# Side-chain changes in a nanobody directed at Macrococcus Rho

The starting design was a nanobody of 120 residues that took up no well-defined position on its target, the Rho termination protein of Macrococcus, of which the sequence here may be a single domain. None of the binders was made or assayed, so all structures and binding effects are predictions.

Target sequence: MAKTKLTGTVLTYWEDLQDNDRAYNMRDTFPHAEVGYEVTDERMHELASKHNKRGQKLININESAEETEEVTDPYADLTVTELKELAKERELEGYSKLNREDLIALLEK

Starting nanobody: QVQLVESGGGLVQPGGSLRLSCAASGFTFRLYNMTWVRQAPGKGPEWIAVIYINGQIRRTDSTKGRFTISRDNAKNTLYLQMTSLKPEDTALYYCAKNYRTRNYYDIDYRGPGTQVTVSS

Co-folded model of the target and the binder:
């Protein structure tokens, strides 16, 4: 099992139970320089998704490849109807009367 | 029920080519970014490429001129075209469905993977 070369930027306060409850504040770097266990790429991606123990995204992964290829707004070609289809498929609520900007904000929470 | 089923792996000689496919079902394929990830023996998972819903891509530098991600929304299929294969490309290759659109690593489901082995 290999140690990750990735780093991430913490999005909200949380404590890493695998590192003796080490506290992370918003904008801290994960993993901490003195982290007490071997953090894997899979752990990084788990924390960067909603599908973790906390049910919310805890970090953004800092990836240099992400910075070298600029991606334009991927929602630009979607209609409001298609955005609502996506919200429905994700079982989100409260989207039916949202304008486009608020609908996109909901989809990205 | 989300399903992702990879195929197209196998044994290939150095310098060879393979095209991996991923059949997707259980979600509206065209509305999600899709990702290829691989895991070599003794290493953690390695992100390879993402294709966005608008067709734009991002690729890792280590395979960027040799591997090309693409999709066919009419067939609900994701592809990875691999050329100039090297022994270090030996890995289990996973298809993955992203959840959010702007976050390139927001994977919510991975398939079981297809094995690619590059050896003489």
């Amino acid at each position: 099992m290999a140690k990750t070369k990735l780093t991430g930027t913490v999005l909200t306060y949380w404590e890493d139970l695998q590192d003796n409850d080490r506290a992370y504040n918003m904008r801290d770097t994960f993993p901490h320089a003195e982290v007490g266990y071997e953090v894997t790429d899979e752990r990084m991606h788990e924390l960067a998704s909603k599908h973790n123990k906390r049910g919310q995204k805890l970090i953004n992964i800092n990836e240099s490849a992400e910075e070298t290829e600029e991606v334009t707004d991927p929602y630009a070609d979607l209609t409001v109807t298609e955005l609502k289809e996506l919200a429905k498929e994700r079982e989100l609520e409260g989207y039916s009367k949202l304008n486009r900007e608020d609908l996109i904000a909901l989809l990205e929470k | 029920q989300v399903q992702l089923v990879e195929s197209g792996g196998g044994l290939v000689q150095p310098g060879g080519s393979l095209r991996l496919s991923c059949a997707a079902s259980g979600f509206t394929f065209r509305l999600y970014n899709m990702t290829w990830v691989r895991q070599a023996p003794g290493k953690g998972p390695e992100w390879i490429a993402v294709i966005y819903i608008n067709g734009q891509i991002r690729r890792t530098d280590s395979t960027k001129g040799r591997f090309t991600i693409s999709r066919d929304n009419a067939k609900n299929t994701l592809y990875l075209q691999m050329t100039s294969l090297k022994p270090e490309d030996t890995a289990l290759y996973y298809c993955a469905k992203n959840y959010r659109t702007r976050n390139y690593y927001d994977i919510d489901y991975r398939g079981p993977g297809t094995q690619v082995t590059v050896s003489s």

Residues are numbered sequentially along each chain, without an antibody numbering scheme. Each mutant was built on, and compared with, the running best, initially the starting design.

## p.Gln56Met, p.Thr101His and p.Ile107Leu

The mutant combining p.Gln56Met in CDR2 with p.Thr101His and p.Ile107Leu in CDR3 scored below the starting design and was set aside. Neither design could be placed reliably on the target, so contacts offered no explanation.

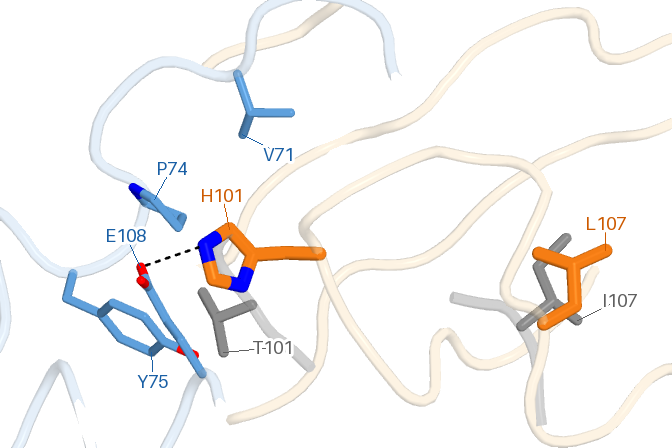
The p.Thr101His and p.Ile107Leu changes with target Val71, Pro74, Tyr75 and Glu108, showing old side chains in gray, new ones in orange and target residues in blue. Dashes in these pictures mark polar contacts in a single prediction; the discussion ignores those that don't recur across predictions.

## p.Thr101Met

Predicted affinity was essentially unchanged by p.Thr101Met, and the starting design was retained. Exchanging a short hydroxyl-bearing side chain in CDR3 for a long, flexible one left the binding position unresolved.

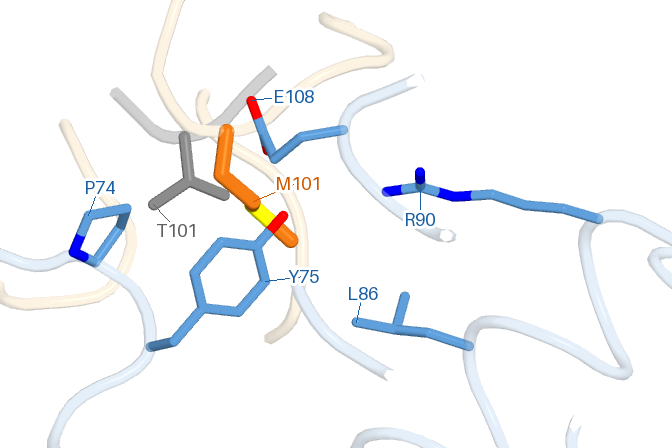
The p.Thr101Met change with target Pro74, Tyr75, Leu86, Arg90 and Glu108.

## p.Leu31Tyr

The CDR1 change p.Leu31Tyr was predicted to boost binding, and this mutant became the running best. The nanobody now had a defined position, with its Tyr31 lying against target Leu78, Glu82, Glu85 and Leu86 and hydrogen bonding to Glu85. A broad ring probably covered this patch of leucines and glutamate methylene groups better than leucine could.

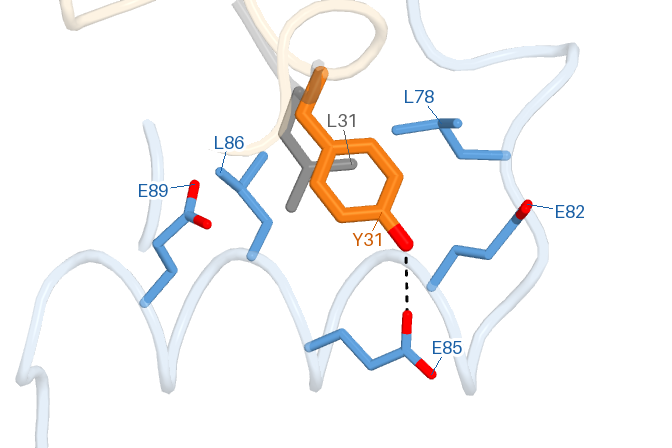
The p.Leu31Tyr change with target Leu78, Glu82, Glu85 and Leu86.

## p.Tyr31Arg

With p.Tyr31Arg, predicted affinity was far lower. The ring and its hydrogen bond to target Glu85 were gone, and the binding position became uncertain. Although arginine might seem suited to the nearby glutamates, positive charge apparently could not replace aromatic contact with the target's leucines.

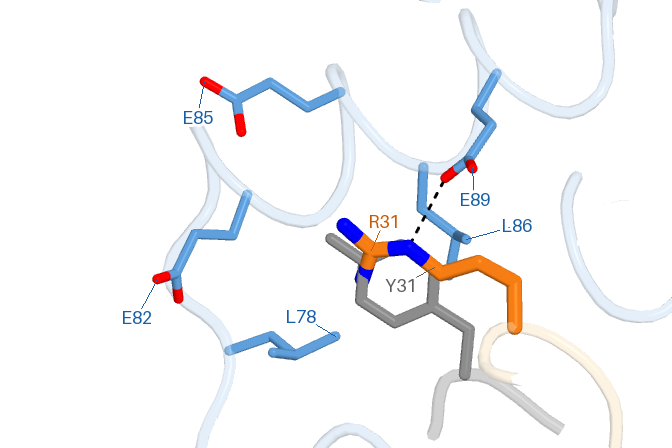
The p.Tyr31Arg change with target Leu78, Glu82, Glu85 and Leu86.

## p.Thr101Ser, p.Arg102Ile and p.Tyr104Pro

Together, the CDR3 changes p.Thr101Ser, p.Arg102Ile and p.Tyr104Pro were predicted to destabilize the complex severely. Binder Thr101 had rested against target Pro74 and Tyr75, hydrogen bonding to the latter, and both it and Arg102 had bonded through their backbones to target Glu108. Binder Tyr104 had only grazed target His45. The mutant had no dependable placement, and the loss could not be assigned to one change.

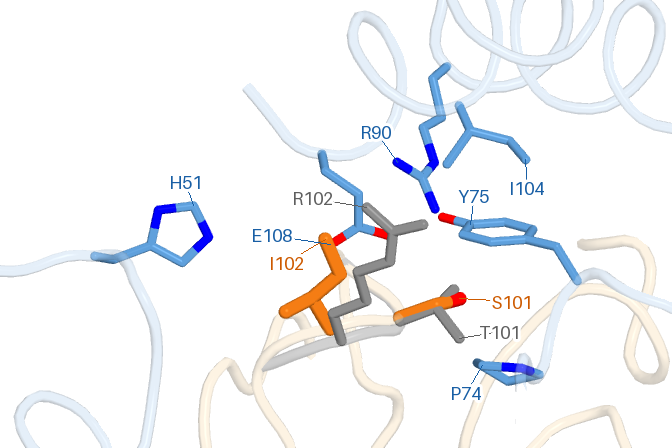
The p.Thr101Ser and p.Arg102Ile changes with target Pro74, Tyr75, Ile104 and Glu108.

## p.Asn54Tyr

The CDR2 mutant p.Asn54Tyr came out behind in the prediction. Binder Asn54 had sat against target Pro74, whereas the tyrosine version found no settled orientation. There may have been too little room for a ring beside this target loop.

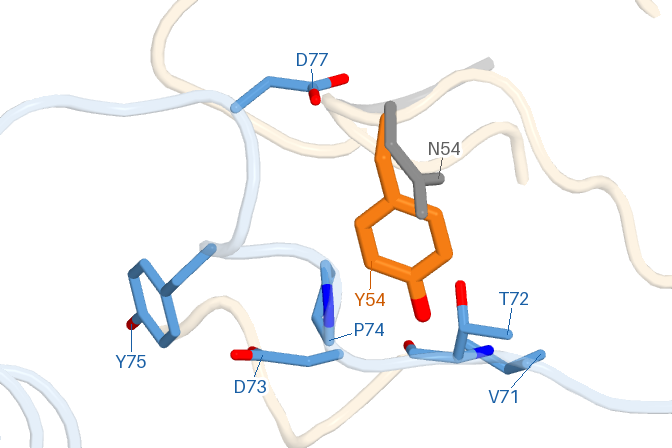
The p.Asn54Tyr change with target Thr72, Asp73, Pro74 and Tyr75.

## p.Tyr31Phe, p.Thr101Ala and p.Tyr104Pro

The mutant carrying p.Tyr31Phe, p.Thr101Ala and p.Tyr104Pro scored far above the running best and replaced it. Binder Phe31 covered the same patch as tyrosine, without the hydrogen bond to target Glu85. Binder Ala101 likewise gave up the bond to target Tyr75, while keeping contact with Pro74 and Tyr75 and its backbone bond to Glu108. The nanobody shifted, its Pro104 made no lasting contact, and its Tyr105 left target His45.

Hydroxyl groups are costly to remove from water, so nonpolar side chains may have suited these sites better, and proline may have stiffened CDR3. The contribution of each change was not isolated.

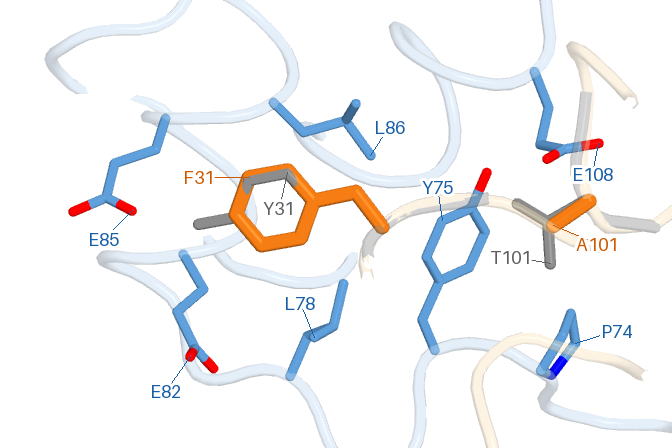
The p.Tyr31Phe and p.Thr101Ala changes with target Pro74, Tyr75, Leu78, Glu85, Leu86 and Glu108.

## p.Phe31Glu, p.Tyr32Trp and p.Asn103Asp

Combining p.Phe31Glu, p.Tyr32Trp and p.Asn103Asp was predicted to diminish binding sharply, and no clear arrangement remained. Besides the Phe31 ring, the binder lost Tyr32, which had touched target Leu86 and hydrogen bonded to Glu89, and Asn103, which had merely brushed target Glu108. Repulsion from this acidic surface was a plausible cause, although tryptophan's bulk could also have contributed.

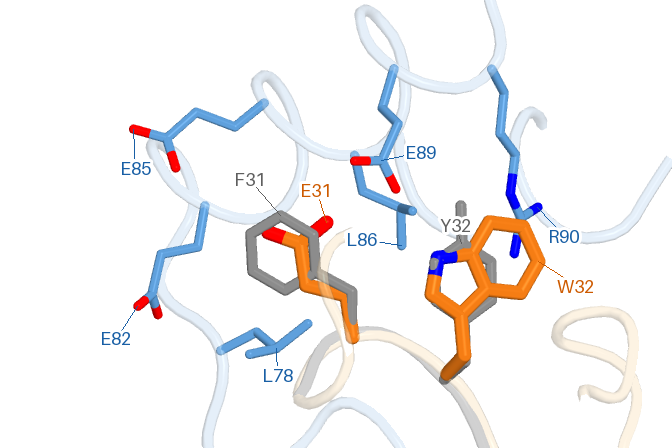
The p.Phe31Glu and p.Tyr32Trp changes with target Leu78, Glu82, Glu85, Leu86 and Glu89.

## p.Thr28Asp

The CDR1 mutant p.Thr28Asp scored far below the running best. Threonine had hydrogen bonded to target Glu89 through both backbone and side chain; aspartate kept only the backbone bond and probably suffered from meeting a like charge. As the nanobody moved, its Arg30 lost a salt bridge with target Glu82. Gains elsewhere, including a bridge from binder Arg102 to target Asp73, did not compensate.

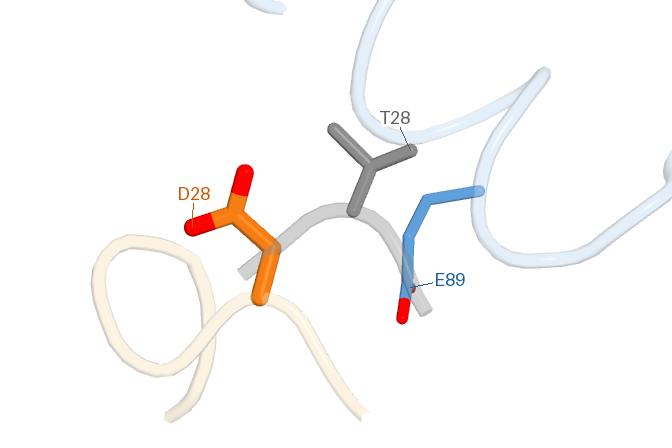
The p.Thr28Asp change with target Glu89.

## p.Tyr52Phe, p.Gln56Asn and p.Ile57Gln

Predicted affinity was lower with the CDR2 changes p.Tyr52Phe, p.Gln56Asn and p.Ile57Gln. Binder Tyr52 had contacted target Val71 and Pro74, but phenylalanine reached only Pro74. In the shifted complex, binder Asn56 gained a hydrogen bond to target Thr72 and binder Arg102 a salt bridge to target Asp73, while binder position 57 remained unengaged. The lost valine contact may have mattered, but the changes were not separated.

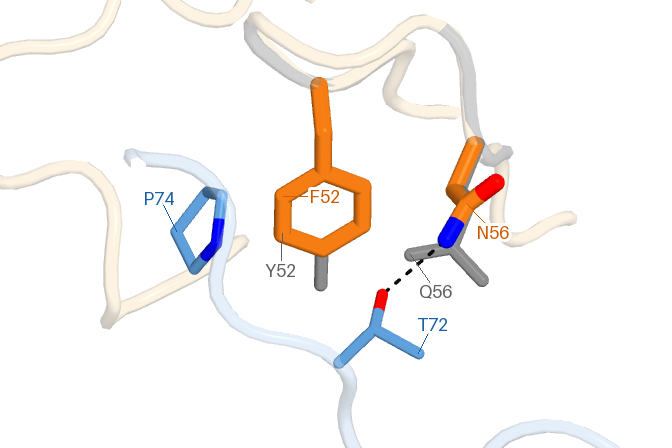
The p.Tyr52Phe and p.Gln56Asn changes with target Thr72 and Pro74.

## p.Ala101Met

The p.Ala101Met mutant came out far behind in the prediction. Methionine preserved alanine's contacts with target Pro74, Tyr75 and Glu108, but binder Ile53 and Asn54 parted from target Tyr75 and Pro74, respectively. Although new contacts formed elsewhere, the longer side chain seemed to have levered the nanobody into a poorer fit.

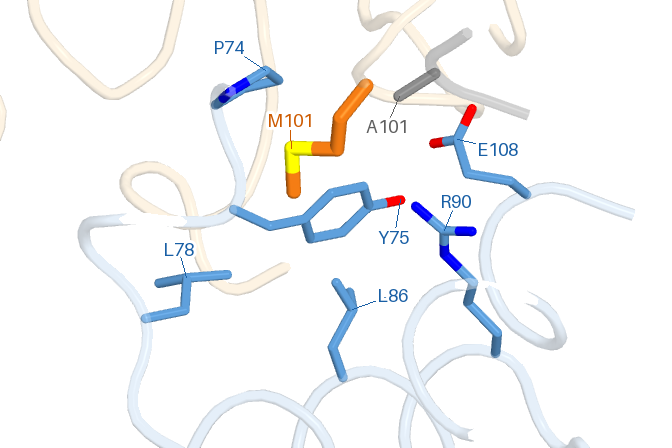
The p.Ala101Met change with target Pro74, Tyr75, Leu78, Leu86 and Glu108.

## p.Arg100Glu

The CDR3 charge reversal p.Arg100Glu was predicted to destabilize the complex greatly. Arginine had lain along target Glu108 and hydrogen bonded to the backbone of Lys109. With glutamate the nanobody could not be positioned with confidence, plausibly because target Glu108 repelled it.

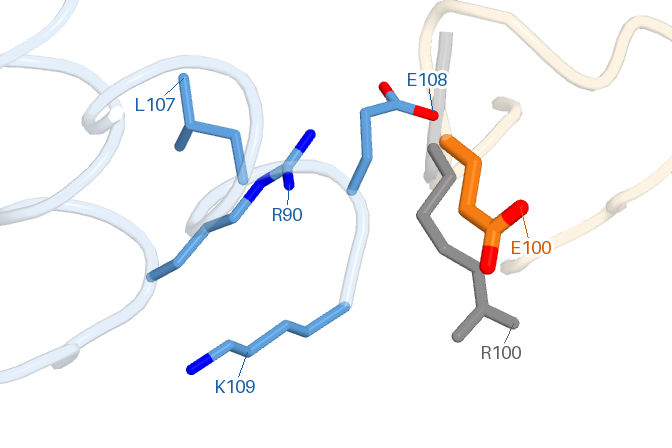
The p.Arg100Glu change with target Arg90, Leu107, Glu108 and Lys109.

## p.Ala101Ser

With p.Ala101Ser, predicted affinity was much lower. Alanine had fitted against target Pro74 and Tyr75, whereas the serine mutant lacked a defined binding mode. Since serine adds only a hydroxyl, the result suggested that this site disfavored polarity as well as bulk.

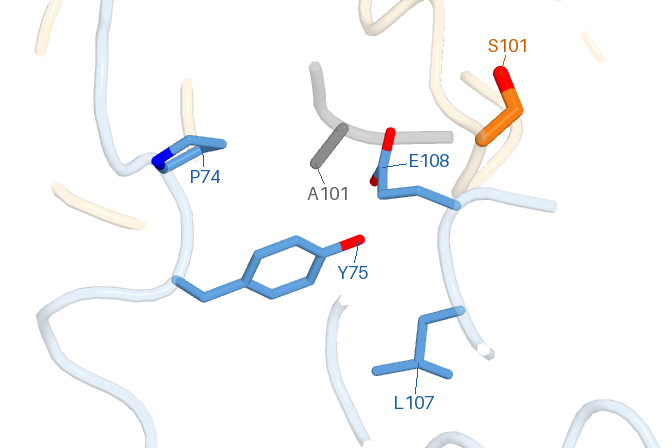
The p.Ala101Ser change with target Pro74, Tyr75, Leu107 and Glu108.

## p.Phe27Asn, p.Thr28Ile and p.Ile57Tyr

The mutant with p.Phe27Asn, p.Thr28Ile and p.Ile57Tyr scored far below the running best, and its placement was uncertain. Isoleucine could not supply the side-chain hydrogen bond from binder Thr28 to target Glu89. Binder Phe27 had scarcely reached that glutamate but may have supported the CDR1 fold, and binder Ile57 had made no persistent contact. Any of these changes could have contributed.

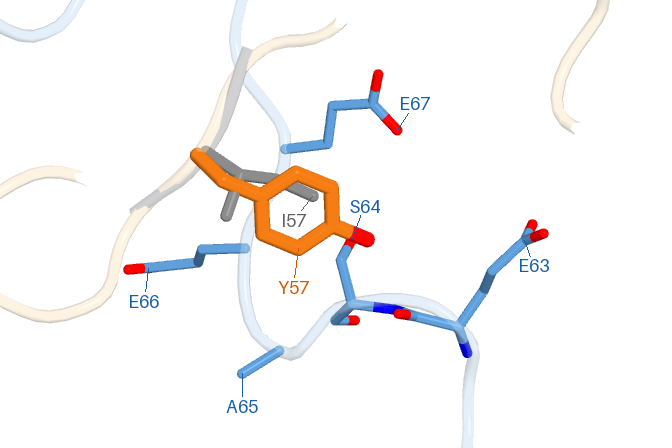
The p.Ile57Tyr change with target Glu63, Ser64, Ala65, Glu66 and Glu67.

## p.Tyr52Ala

The truncation p.Tyr52Ala was predicted to diminish binding. Where the ring had spanned target Val71 and Pro74, alanine only skimmed Pro74. The nanobody shifted and its Arg102 gained a salt bridge with target Asp73, apparently too little to offset the lost surface.

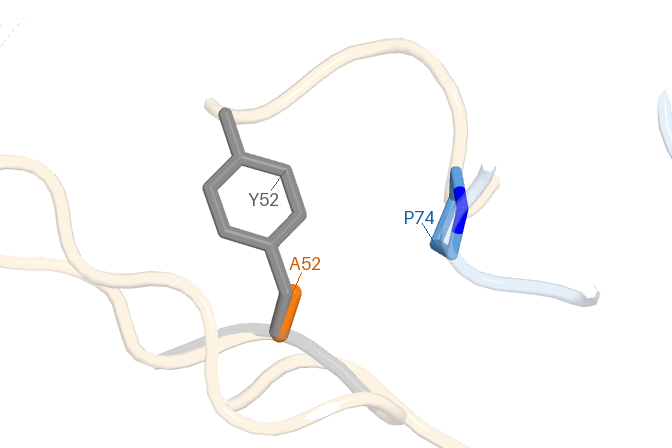
The p.Tyr52Ala change with target Pro74.

## p.Arg102Tyr

The CDR3 change p.Arg102Tyr was predicted to stabilize the complex and was carried forward into the running best. Tyrosine retained arginine's contacts with target Pro74 and Glu108, including the backbone bond, and also reached Tyr75. With the accompanying shift, binder Asn54 and Gln56 hydrogen bonded to the backbone of target Thr72, and Gln56 met target Thr68. An aromatic face probably complemented the target's proline and tyrosine rings.

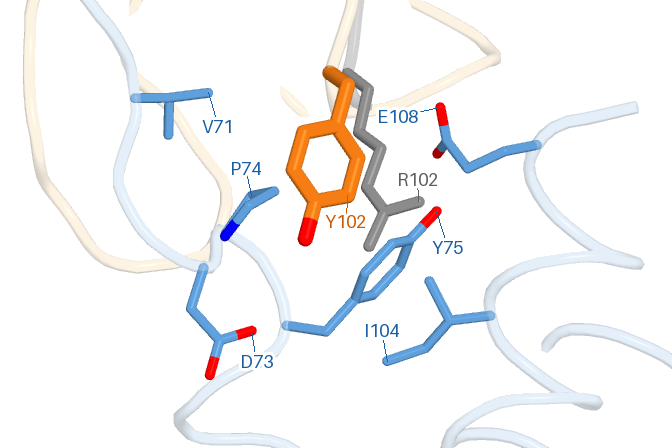
The p.Arg102Tyr change with target Asp73, Pro74, Tyr75, Ile104 and Glu108.

## p.Tyr52Met

The p.Tyr52Met mutant came out behind the new running best in the prediction. Methionine touched target Val71, as tyrosine had, so local contacts did not explain the difference. However, binder Gln56 moved off target Thr68, and binder Ile57 and Arg59 lost target Glu67, suggesting that tyrosine had helped to position CDR2.

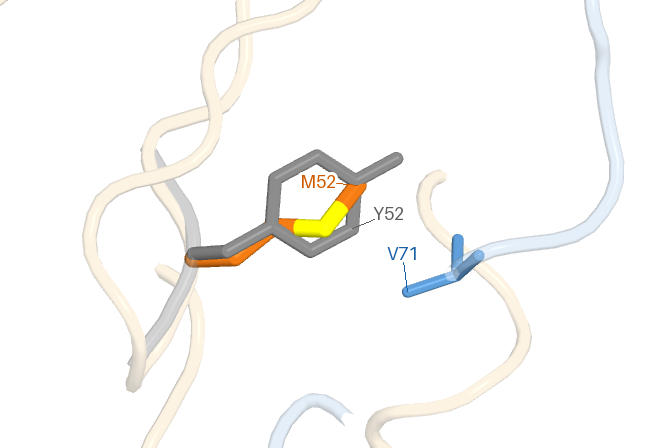
The p.Tyr52Met change with target Val71.

## p.Thr28Lys

Predicted affinity was far lower with p.Thr28Lys. Lysine kept the backbone bond to target Glu89 and lay against it, but formed no salt bridge to replace threonine's side-chain hydrogen bond. Binder Phe31 also slipped off target Glu85. Since both charges fared poorly here, the short hydrogen-bonding side chain was probably what mattered.

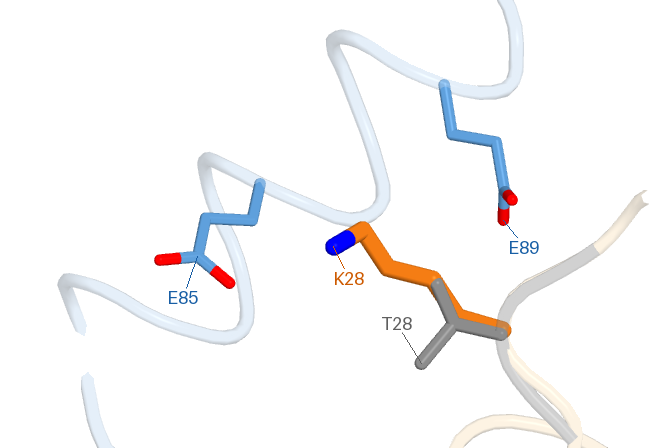
The p.Thr28Lys change with target Glu85 and Glu89.

## The design carrying p.Leu31Phe, p.Thr101Ala, p.Arg102Tyr and p.Tyr104Pro

The best design overall differed from the start by p.Leu31Phe (by way of tyrosine), p.Thr101Ala, p.Arg102Tyr and p.Tyr104Pro. It scored far above the starting design, and its interface was modelled with confidence.

Final nanobody: QVQLVESGGGLVQPGGSLRLSCAASGFTFRFYNMTWVRQAPGKGPEWIAVIYINGQIRRTDSTKGRFTISRDNAKNTLYLQMTSLKPEDTALYYCAKNYRAYNPYDIDYRGPGTQVTVSS

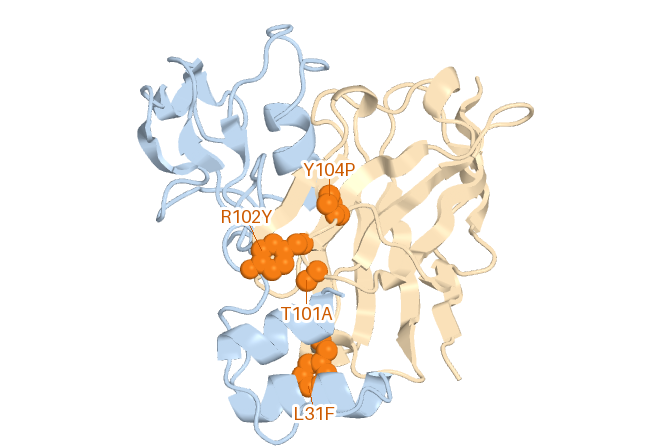
The whole final complex, with the target in pale blue, the binder in pale orange and side chains differing from the start as orange spheres.

## What the predictions favored

Against the target's helix from Glu82 to Arg90, the predictions favored an aromatic residue at binder position 31, covering target Leu78 and Leu86. Polar partners surrounded it: binder Thr28 and Tyr32 hydrogen bonded to target Glu89, and binder Arg30 paired with target Glu82.

In CDR3, they favored small, nonpolar Ala101 and aromatic Tyr102 against target Pro74 and Tyr75, both bonding through their backbones to target Glu108, with binder Arg100 alongside. In CDR2, they favored Tyr52 against target Val71 and the compact Asn54 beside target Pro74, while binder Ile57 paired backbone to backbone with target Glu66 and Thr68.

The binder changes to avoid, according to the predictions, were charge at positions 28 and 31, an acid at 100, bulk or a hydroxyl at 101, a large ring at 54 and loss of tyrosine at 52. Although the target surface was acidic, added positive charge did not help at 28 or 31, and a close fit appeared to matter more than an extra polar contact.